Side-chain swaps in a minibinder against a Bacillota transposase

The target was a transposase from Bacillota, possibly a single domain of it: MSKRIFTEKEIKLLSANNYVKSVSSKGITYTEEFKHIFIAENENGKQPREIFEECGFDIDIIGMDRVRGSGKRWRANYRQNGVSGLRDTRKGNSGRPSERELSIEEKYVRLEAQNNLLRAENELLKKIRLAGKRMKKK

The starting minibinder was: SDAEDAEFDRFIDRAEDRLDDLEYRLDEDPGDEEVRAALFDLSEQLLAFQDRAMRRFKAGKNPEQAEKDFPALAMLNRWANYALAQ

Backbone model:
């Protein structure tokens, strides 16, 4: 048993969140709006915990196992179905027009730049860790 | 190829599970150097797979799969770096 069952009090608290479509003792169904927010913010570098907290969820109630499991499913669906898999759920709440769609090559150039930044950050973290070890030995 | 696509799918799935485990263990013991070393090793593997994905795309091999793999690998790498920075 890897996921907790919600009490009646917890169900009431979760049901009050506008990003919850329905909730039972065993699970939460989120609005499609929240799933879109999650993907957009996660692609912008926010972690799943931060996204859920900013949208009014209490992680102590939901549990990180559910947060990660939901994120995994939504990322897999987005990965397989792209923006079109998410787009149909947003028709009822139109805002500013989307930016023009990037070509596949433009998308990979952006991702390559992000990857270079990730590599540089990782190298920095390695240097900080090594410097910390040398200071401790002194 | 189909075998290489399956390799990427398996790696991505395993890396998500591994990150979840390593982050949990760091939450319990932030000073666990074995866990931190494992996170750095996983980050190196993620970077290697990202480089492979880019090479496959540039060679014109299965661009649809690469379009799906690269964002997933980048997100996992951001996750690993986030955990290491904590």
């Amino acid at each position: 048993m890897s996921k907790r069952i919600f009490t009646e009090k917890e169900i009431k608290l979760l049901s009050a969140n506008n990003y919850v479509k329905s909730v039972s003792s065993k699970g939460i169904t989120y609005t499609e709006e929240f799933k879109h927010i999650f993907i957009a913010e996660n692609e912008n570098g926010k972690q799943p915990r931060e996204i859920f907290e900013e949208c009014g969820f209490d992680i102590d109630i939901i549990g990180m196992d559910r947060v990660r499991g939901s994120g995994k499913r939504w990322r897999a669906n987005y990965r397989q179905n792209g923006v079109s898999g998410l787009r149909d759920t947003r028709k009822g709440n139109s805002g500013r027009p989307s930016e023009r769609e990037l070509s596949i090559e433009e998308k990979y150039v952006r991702l390559e730049a992000q990857n270079n930044l990730l590599r540089a950050e990782n190298e920095l973290l390695k240097k900080i860790r090594l410097a910390g070890k040398r200071m401790k030995k002194k | 190829s189909d075998a290489e696509d399956a390799e990427f799918d398996r790696f991505i799935d395993r890396a998500e599970d591994r990150l979840d485990d390593l982050e949990y263990r760091l939450d319990e013991d932030p000073g666990d150097e074995e866990v931190r070393a494992a996170l750095f090793d996983l980050s190196e593997q993620l970077l290697a797979f990202q480089d492979r994905a880019m090479r496959r795309f540039k060679a014109g091999k299965n661009p649809e799969q690469a379009e799906k793999d690269f964002p997933a690998l980048a997100m996992l790498n951001r996750w690993a770096n986030y955990a290491l920075a904590q």

All structures and binding effects described here, however plausible, were predicted and not measured.

The first design carried E16R in binder helix 1, where the glutamate had rested against target K72 and formed a salt bridge with R75. Against the target, the variant was predicted to perform worse than its parent, the starting design, and was dropped. It could not be placed reliably on the target, probably because the swap set a positive charge beside basic residues.

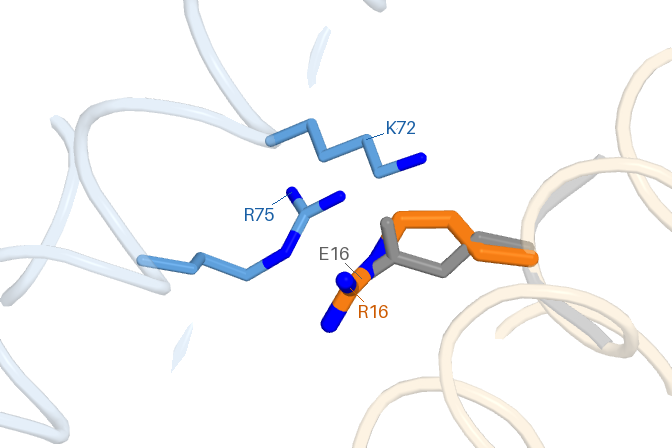
E16R laid onto the parent's pose near target K72 and R75, with the old side chain gray, the new one orange and target residues blue. Dashes in these pictures mark polar contacts in a single prediction; some don't hold up in repeat predictions, and the text doesn't count them.

M54V replaced a helix 2 methionine that had lain against target E112. The swap was predicted to yield a better binder, and this design became the parent. The pose shifted, V54 settled against target Y108, L111 and N115, and binder L47 gained contact with target L118. A branched aliphatic side chain appeared to suit this largely nonpolar patch better than flexible methionine.

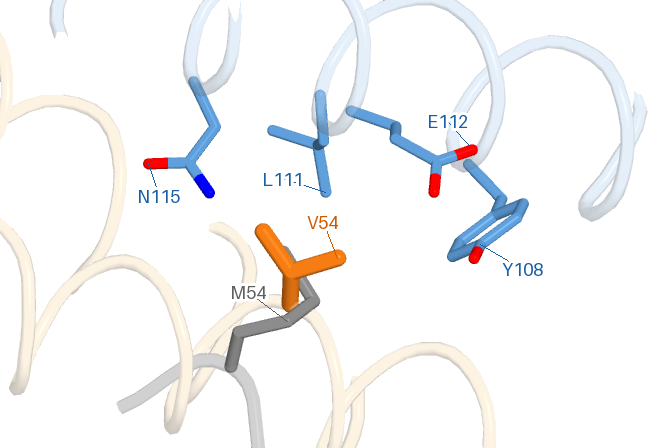
M54V with target Y108, L111, E112 and N115.

F57R changed a helix 2 phenylalanine that had covered target I104, K107, Y108 and L111. Relative to the parent, it made the modelled interaction far weaker and was discarded. No dependable pose emerged. Arginine likely fitted poorly on a hydrophobic surface that already had a positive charge at its edge.

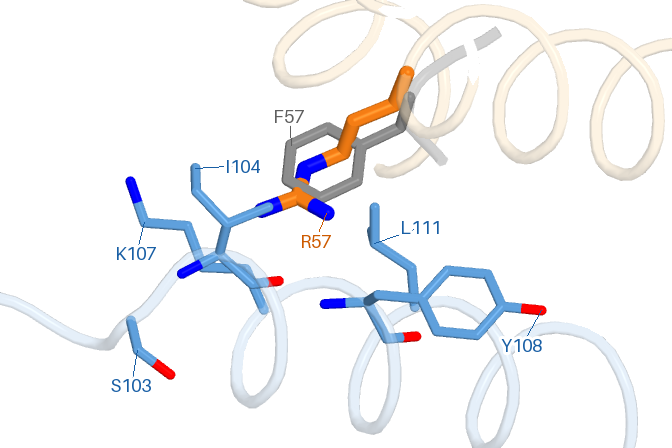
F57R laid onto the parent's pose, with target I104, K107, Y108 and L111.

Q50I+R78L altered binder Q50, which had hydrogen-bonded to target N115, and binder R78 in helix 3, which had leaned on target L118. Predicted binding was greatly diminished in this mutant, and neither swap was kept. Its placement was uncertain. Loss of the glutamine's hydrogen bond was a plausible cost, but the effects of the swaps could not be separated.

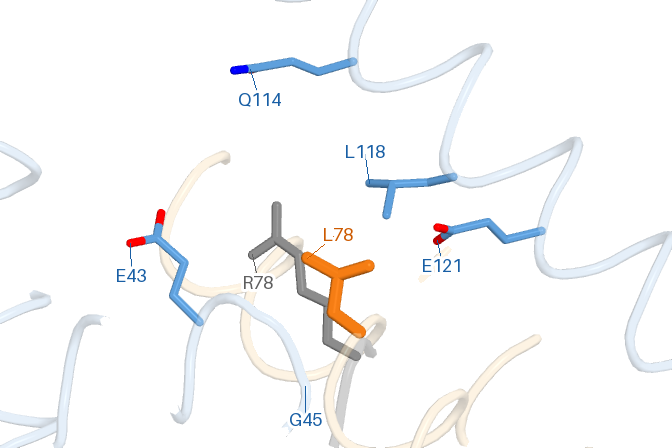
R78L with target E43, Q114, L118 and E121.

In V54K+W79R, the original valine had touched target Y108, L111 and N115, and the helix 3 tryptophan had lain against target P48 and R75. With these swaps included, the binder was expected to fall far short of the parent, which was retained. No trustworthy pose was found. Both swaps put positive charge where hydrophobic side chains had packed, so either could have been responsible.

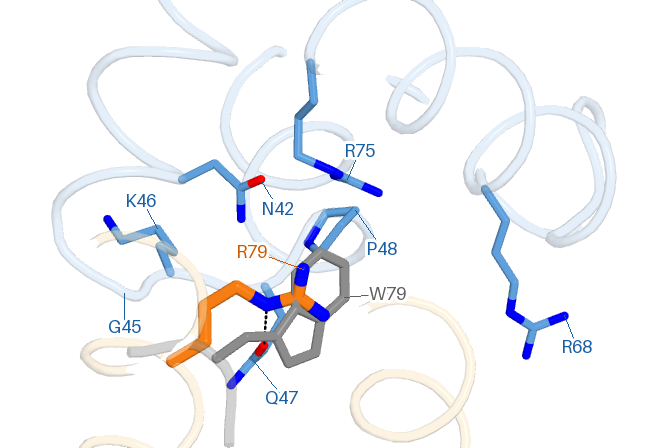
W79R with target N42, Q47, P48, R68 and R75.

Y82L exchanged a helix 3 tyrosine that had rested on target Q47. The variant was predicted to perform worse than the parent and was set aside. The pose moved and leucine found no lasting contact, suggesting that the tyrosine's reach or its polar ring mattered at this target loop.

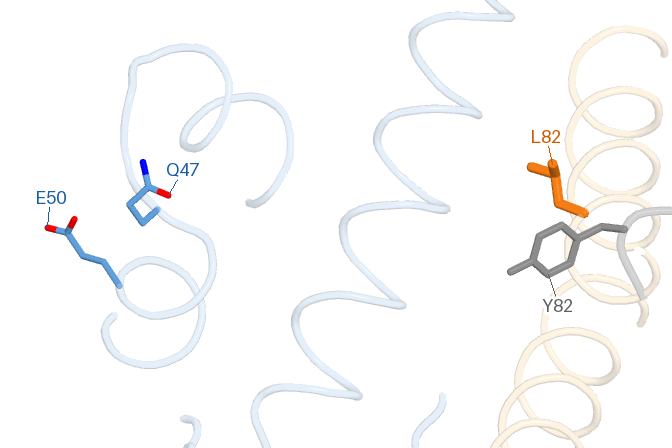
Y82L with target Q47 and E50.

V54L enlarged the binder side chain facing target Y108, L111 and N115. The swap left predicted binding essentially unchanged, and valine stayed. Leucine kept those contacts and added target E112, while binder F57 lost contact with target L111. The site seemed to accept either branched aliphatic residue.

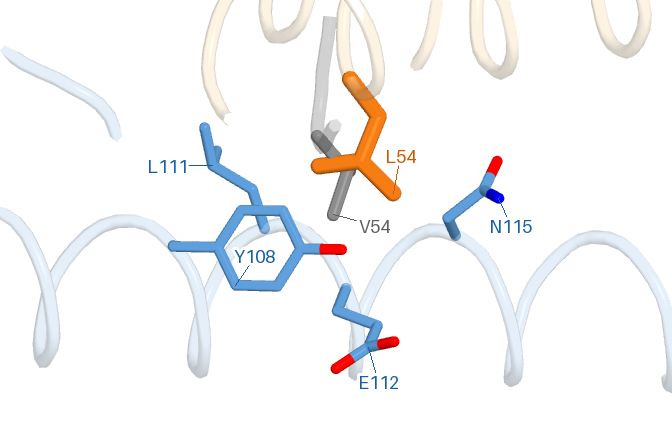
V54L with target Y108, L111, E112 and N115.

The next design combined S43A+V54L+F57V+Y82R. Binder S43 had hydrogen-bonded to target N122, V54 and F57 had shared the patch around target Y108 and L111, and Y82 had met target Q47. Together the swaps made the computed interaction weaker than the parent's, and the set was rejected. The pose was unresolved. Since V54L alone had been neutral, the cost probably came from the other swaps or their combination.

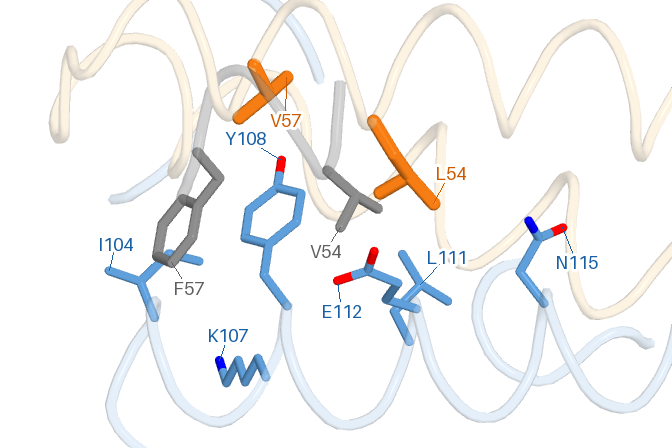
V54L and F57V with target I104, K107, Y108, L111, E112 and N115.

D51E lengthened a helix 2 aspartate that had held a hydrogen bond to target N115 and a salt bridge to R119. Predicted binding was diminished, so aspartate remained. Glutamate kept the salt bridge but not the hydrogen bond, and binder V54 also parted from target N115. With charge unchanged, the shorter acid apparently had the better geometry for this site.

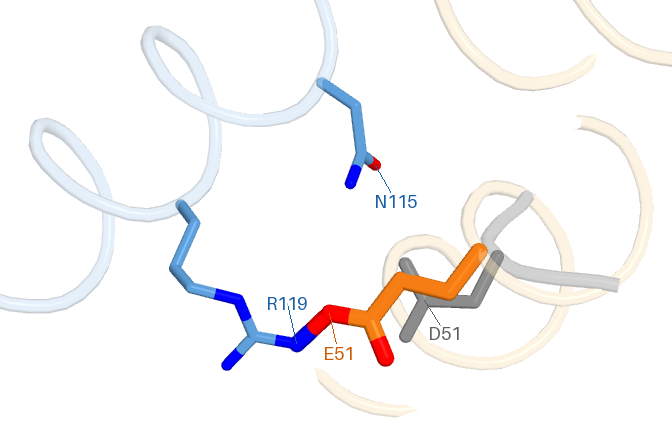
D51E with target N115 and R119.

A37D+F57V changed opposite ends of helix 2, where alanine had only grazed target R129 and phenylalanine had covered target I104, K107, Y108 and L111. With both swaps, the design was expected to outbind the parent, and it took the parent's place. D37 formed salt bridges with target R129 and K133, V57 retained target Y108 and L111, and binder P63 reached target I104. Added charge pairing, a more compact hydrophobic fit, or both could have explained the gain.

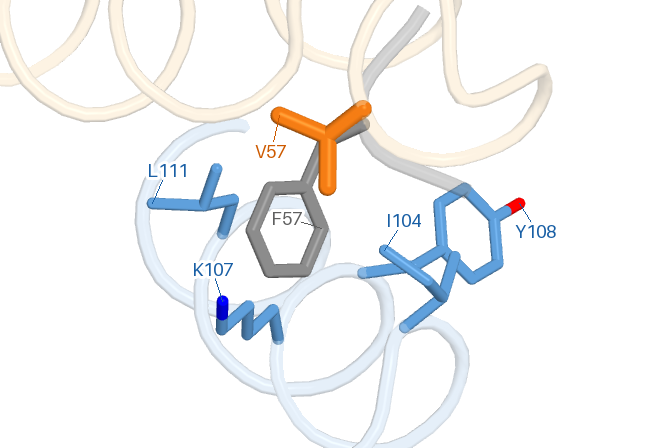
F57V with target I104, K107, Y108 and L111.

D37A+Q50M+D51E+Y82R followed. Binder D37 had paired with target R129 and K133, Q50 and D51 had hydrogen-bonded to target N115, and D51 had also bridged to target R119. Binder Y82 had touched target G45 and K46 and hydrogen-bonded to E50. The variant performed far worse than the parent in the prediction and was abandoned. It had no reliable pose. Disturbed bonding around target N115 was a possible contributor, given the earlier D51E result.

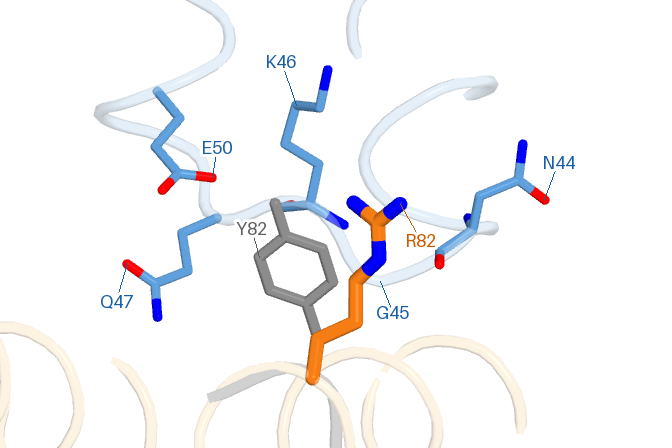
Y82R laid onto the parent's pose, with target G45, K46, Q47 and E50.

L47Q put an amide in the middle of helix 2, where leucine had nestled against target L118, R119 and N122. It was predicted to leave a poorer binder than the parent and was not adopted. Glutamine hydrogen-bonded to target N115 and still touched R119, but no longer met L118 or N122. The new bond apparently did not repay the lost nonpolar packing.

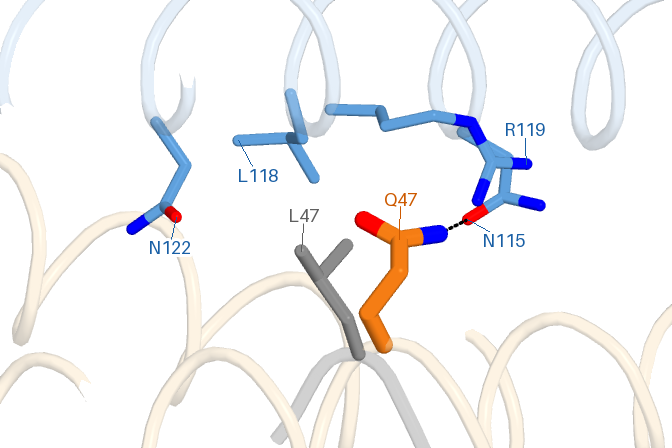
L47Q with target N115, L118, R119 and N122.

I12V trimmed a helix 1 isoleucine that had leaned on target R79. Relative to the parent, it made the predicted interaction far weaker, and isoleucine was kept. Valine had no persistent target contact, and binder K68 lost its hold on target R79 and Q80. Isoleucine may have supported this corner of the interface, although the contacts did not fully explain so large an effect.

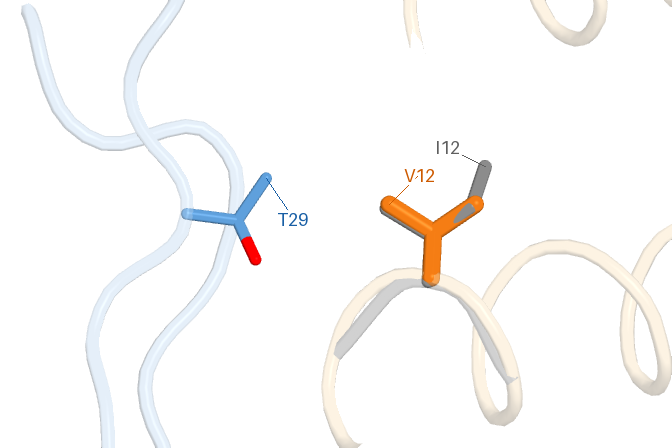
I12V with the parent binder laid onto the new pose, and target T29.

D27Y replaced a helix 1 aspartate that had formed a salt bridge with target R49. Computed binding was enhanced, and the mutant became the parent. Y27 and binder Y24 both lay against target R49, while binder E16 and D20 gained salt bridges to target R79 and R75, respectively. Binder D9 and I12 lost contact with target R79. Aromatic packing along the arginine, with these rearrangements, seemingly outweighed the original charge pair.

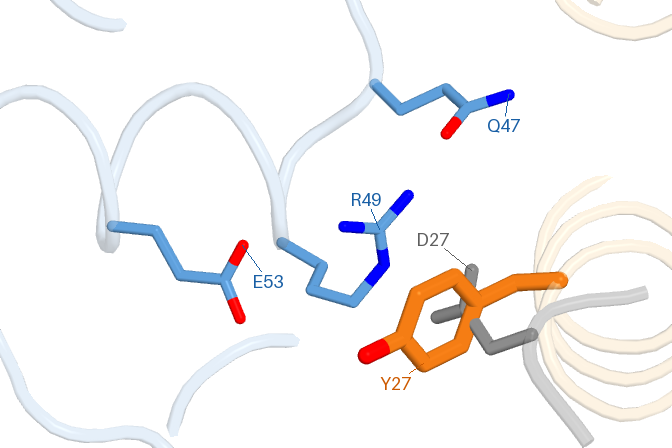
D27Y with target Q47, R49 and E53.

E44V removed a helix 2 glutamate that had paired with target K126 while sitting near the like charge of target E123. With this swap, the binder was expected to underperform the parent, so it was not carried forward. Valine only brushed target N122. The salt bridge was probably worth more than any relief from repulsion.

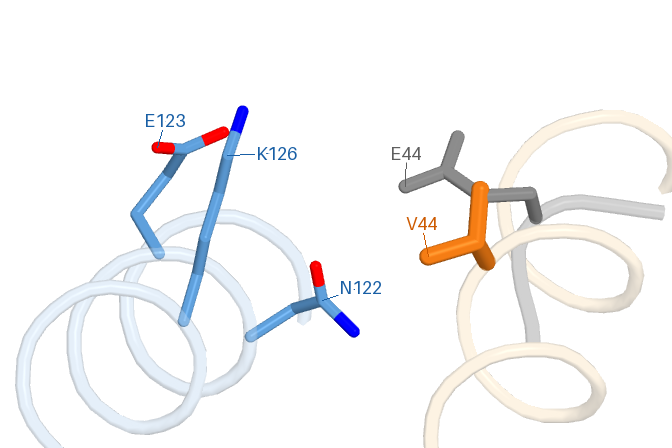
E44V with target N122, E123 and K126.

D20F+E23T+Y24D+E44D mainly altered helix 1. Binder D20 had paired with target R68 and R75, and E23 had touched target Q47 and paired with R49. Binder Y24 had rested on target R49 and M64, and E44 had bridged to target K126. The variant was predicted to perform better than the parent and succeeded it. F20 lay among target P48, M64, V67 and R68, T23 kept target Q47, and D24 took up a salt bridge to target R49. D44 retained target K126 without crowding E123, and binder D17 and D21 gained bridges to target R68. Filling a hydrophobic patch while preserving nearby charge pairs was a likely explanation, though no swap was tested alone.

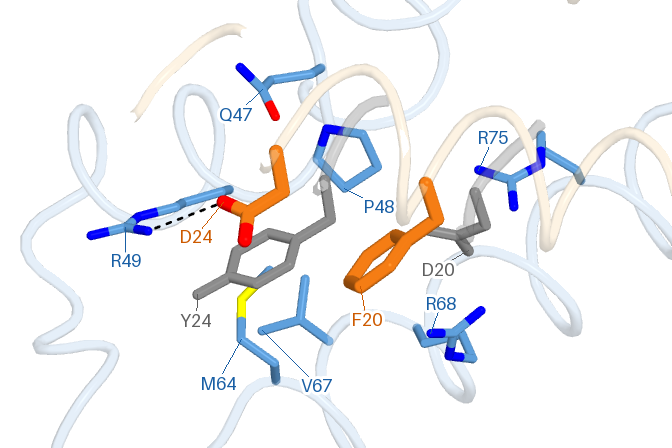
D20F and Y24D with target P48, R49, M64, V67, R68 and R75.

R36L+K58E changed a binder arginine that had scarcely reached target R129 and a lysine that had lain against target Y108. The pair was predicted to give a poorer binder than the parent and was dropped. L36 and E58 made much the same contacts as their predecessors, so the interface offered no clear reason.

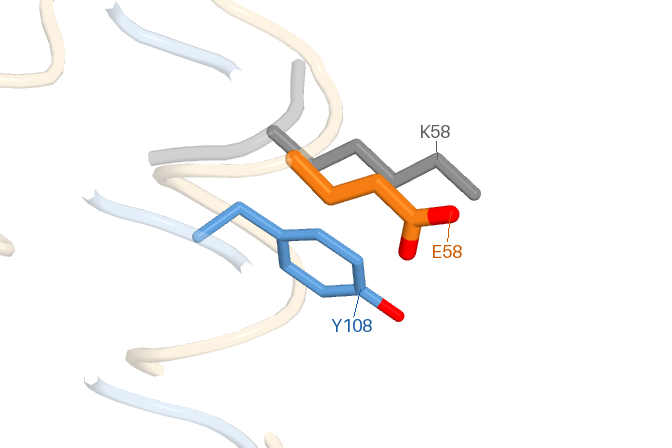
K58E with target Y108.

D37A alone restored alanine where the binder's aspartate had been paired with target R129. It made the modelled interaction neither stronger nor weaker, and the parent stood. Alanine made only glancing contact with that arginine. The salt bridge thus appeared dispensable in this background, which hinted, without proving it, that F57V had contributed to the earlier joint gain.

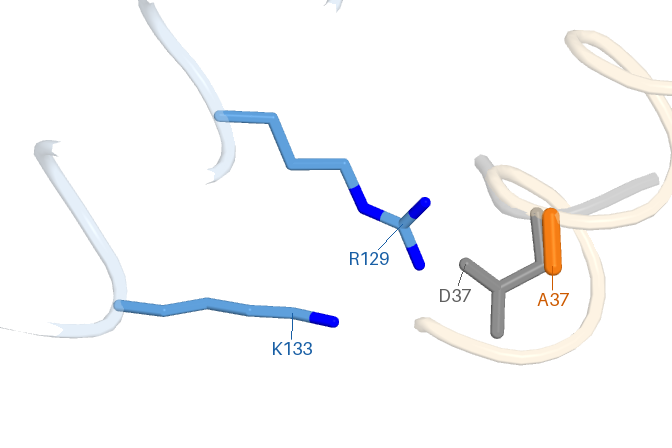
D37A with target R129 and K133.

E67H replaced a helix 3 glutamate that had packed and formed a salt bridge with target K107. With histidine included, the binder was expected to track the parent closely, and the swap was not retained. H67 lay against target K107 and L111, and this broader packing may have offset the lost charge pair.

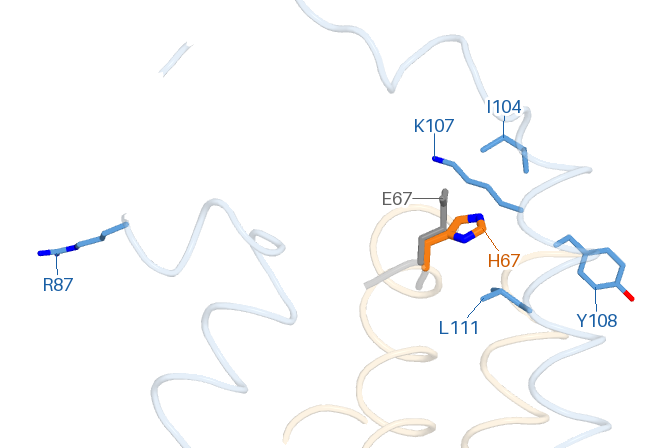
E67H with target I104, K107, Y108 and L111.

The best design overall carried D20F+E23T+Y24D+D27Y+A37D+E44D+M54V+F57V. It was predicted to bind far better than the starting design, with a confidently modelled interface.

Its sequence was: SDAEDAEFDRFIDRAEDRLFDLTDRLYEDPGDEEVRDALFDLSDQLLAFQDRAVRRVKAGKNPEQAEKDFPALAMLNRWANYALAQ

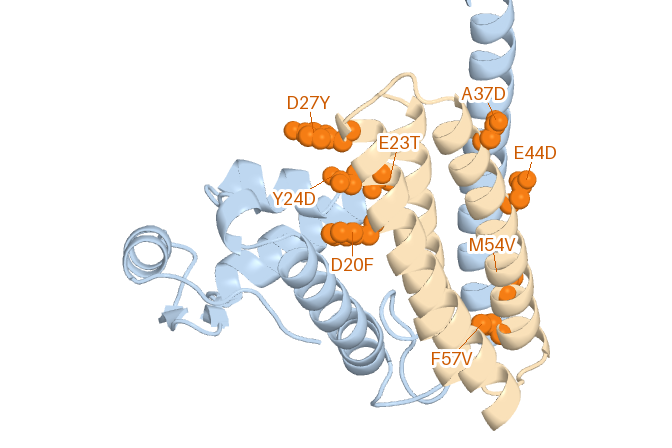
The final complex, with the target pale blue, the binder pale orange and side chains that differ from the start as orange spheres.

Taken together, the predictions favored nonpolar packing flanked by acids that met the target's many arginines and lysines. Along the target helix bearing Y108, L111 and L118, they favored valine or leucine at binder position 54, leucine at 47 and a hydrophobic residue at 57. Binder F40 and F70 extended this surface but were never varied. Among the binder's polar positions, aspartate was preferred to glutamate at 51 and an acid to valine at 44, while S43 and Q50 supplied hydrogen bonds that were not tested singly. The acids at binder positions 37 and 67 appeared replaceable.

Across the target region from N42 to Q80, the predictions favored isoleucine at binder position 12, glutamate at 16 and tyrosines at 27 and 82. Binder F20 and D24 were favored as part of a set, and R78 and W79 remained at the interface. The predictions argued against adding positive charge beside basic target residues or on hydrophobic patches, making binder L47 polar, and assuming that conservative swaps such as I12V or D51E would be harmless.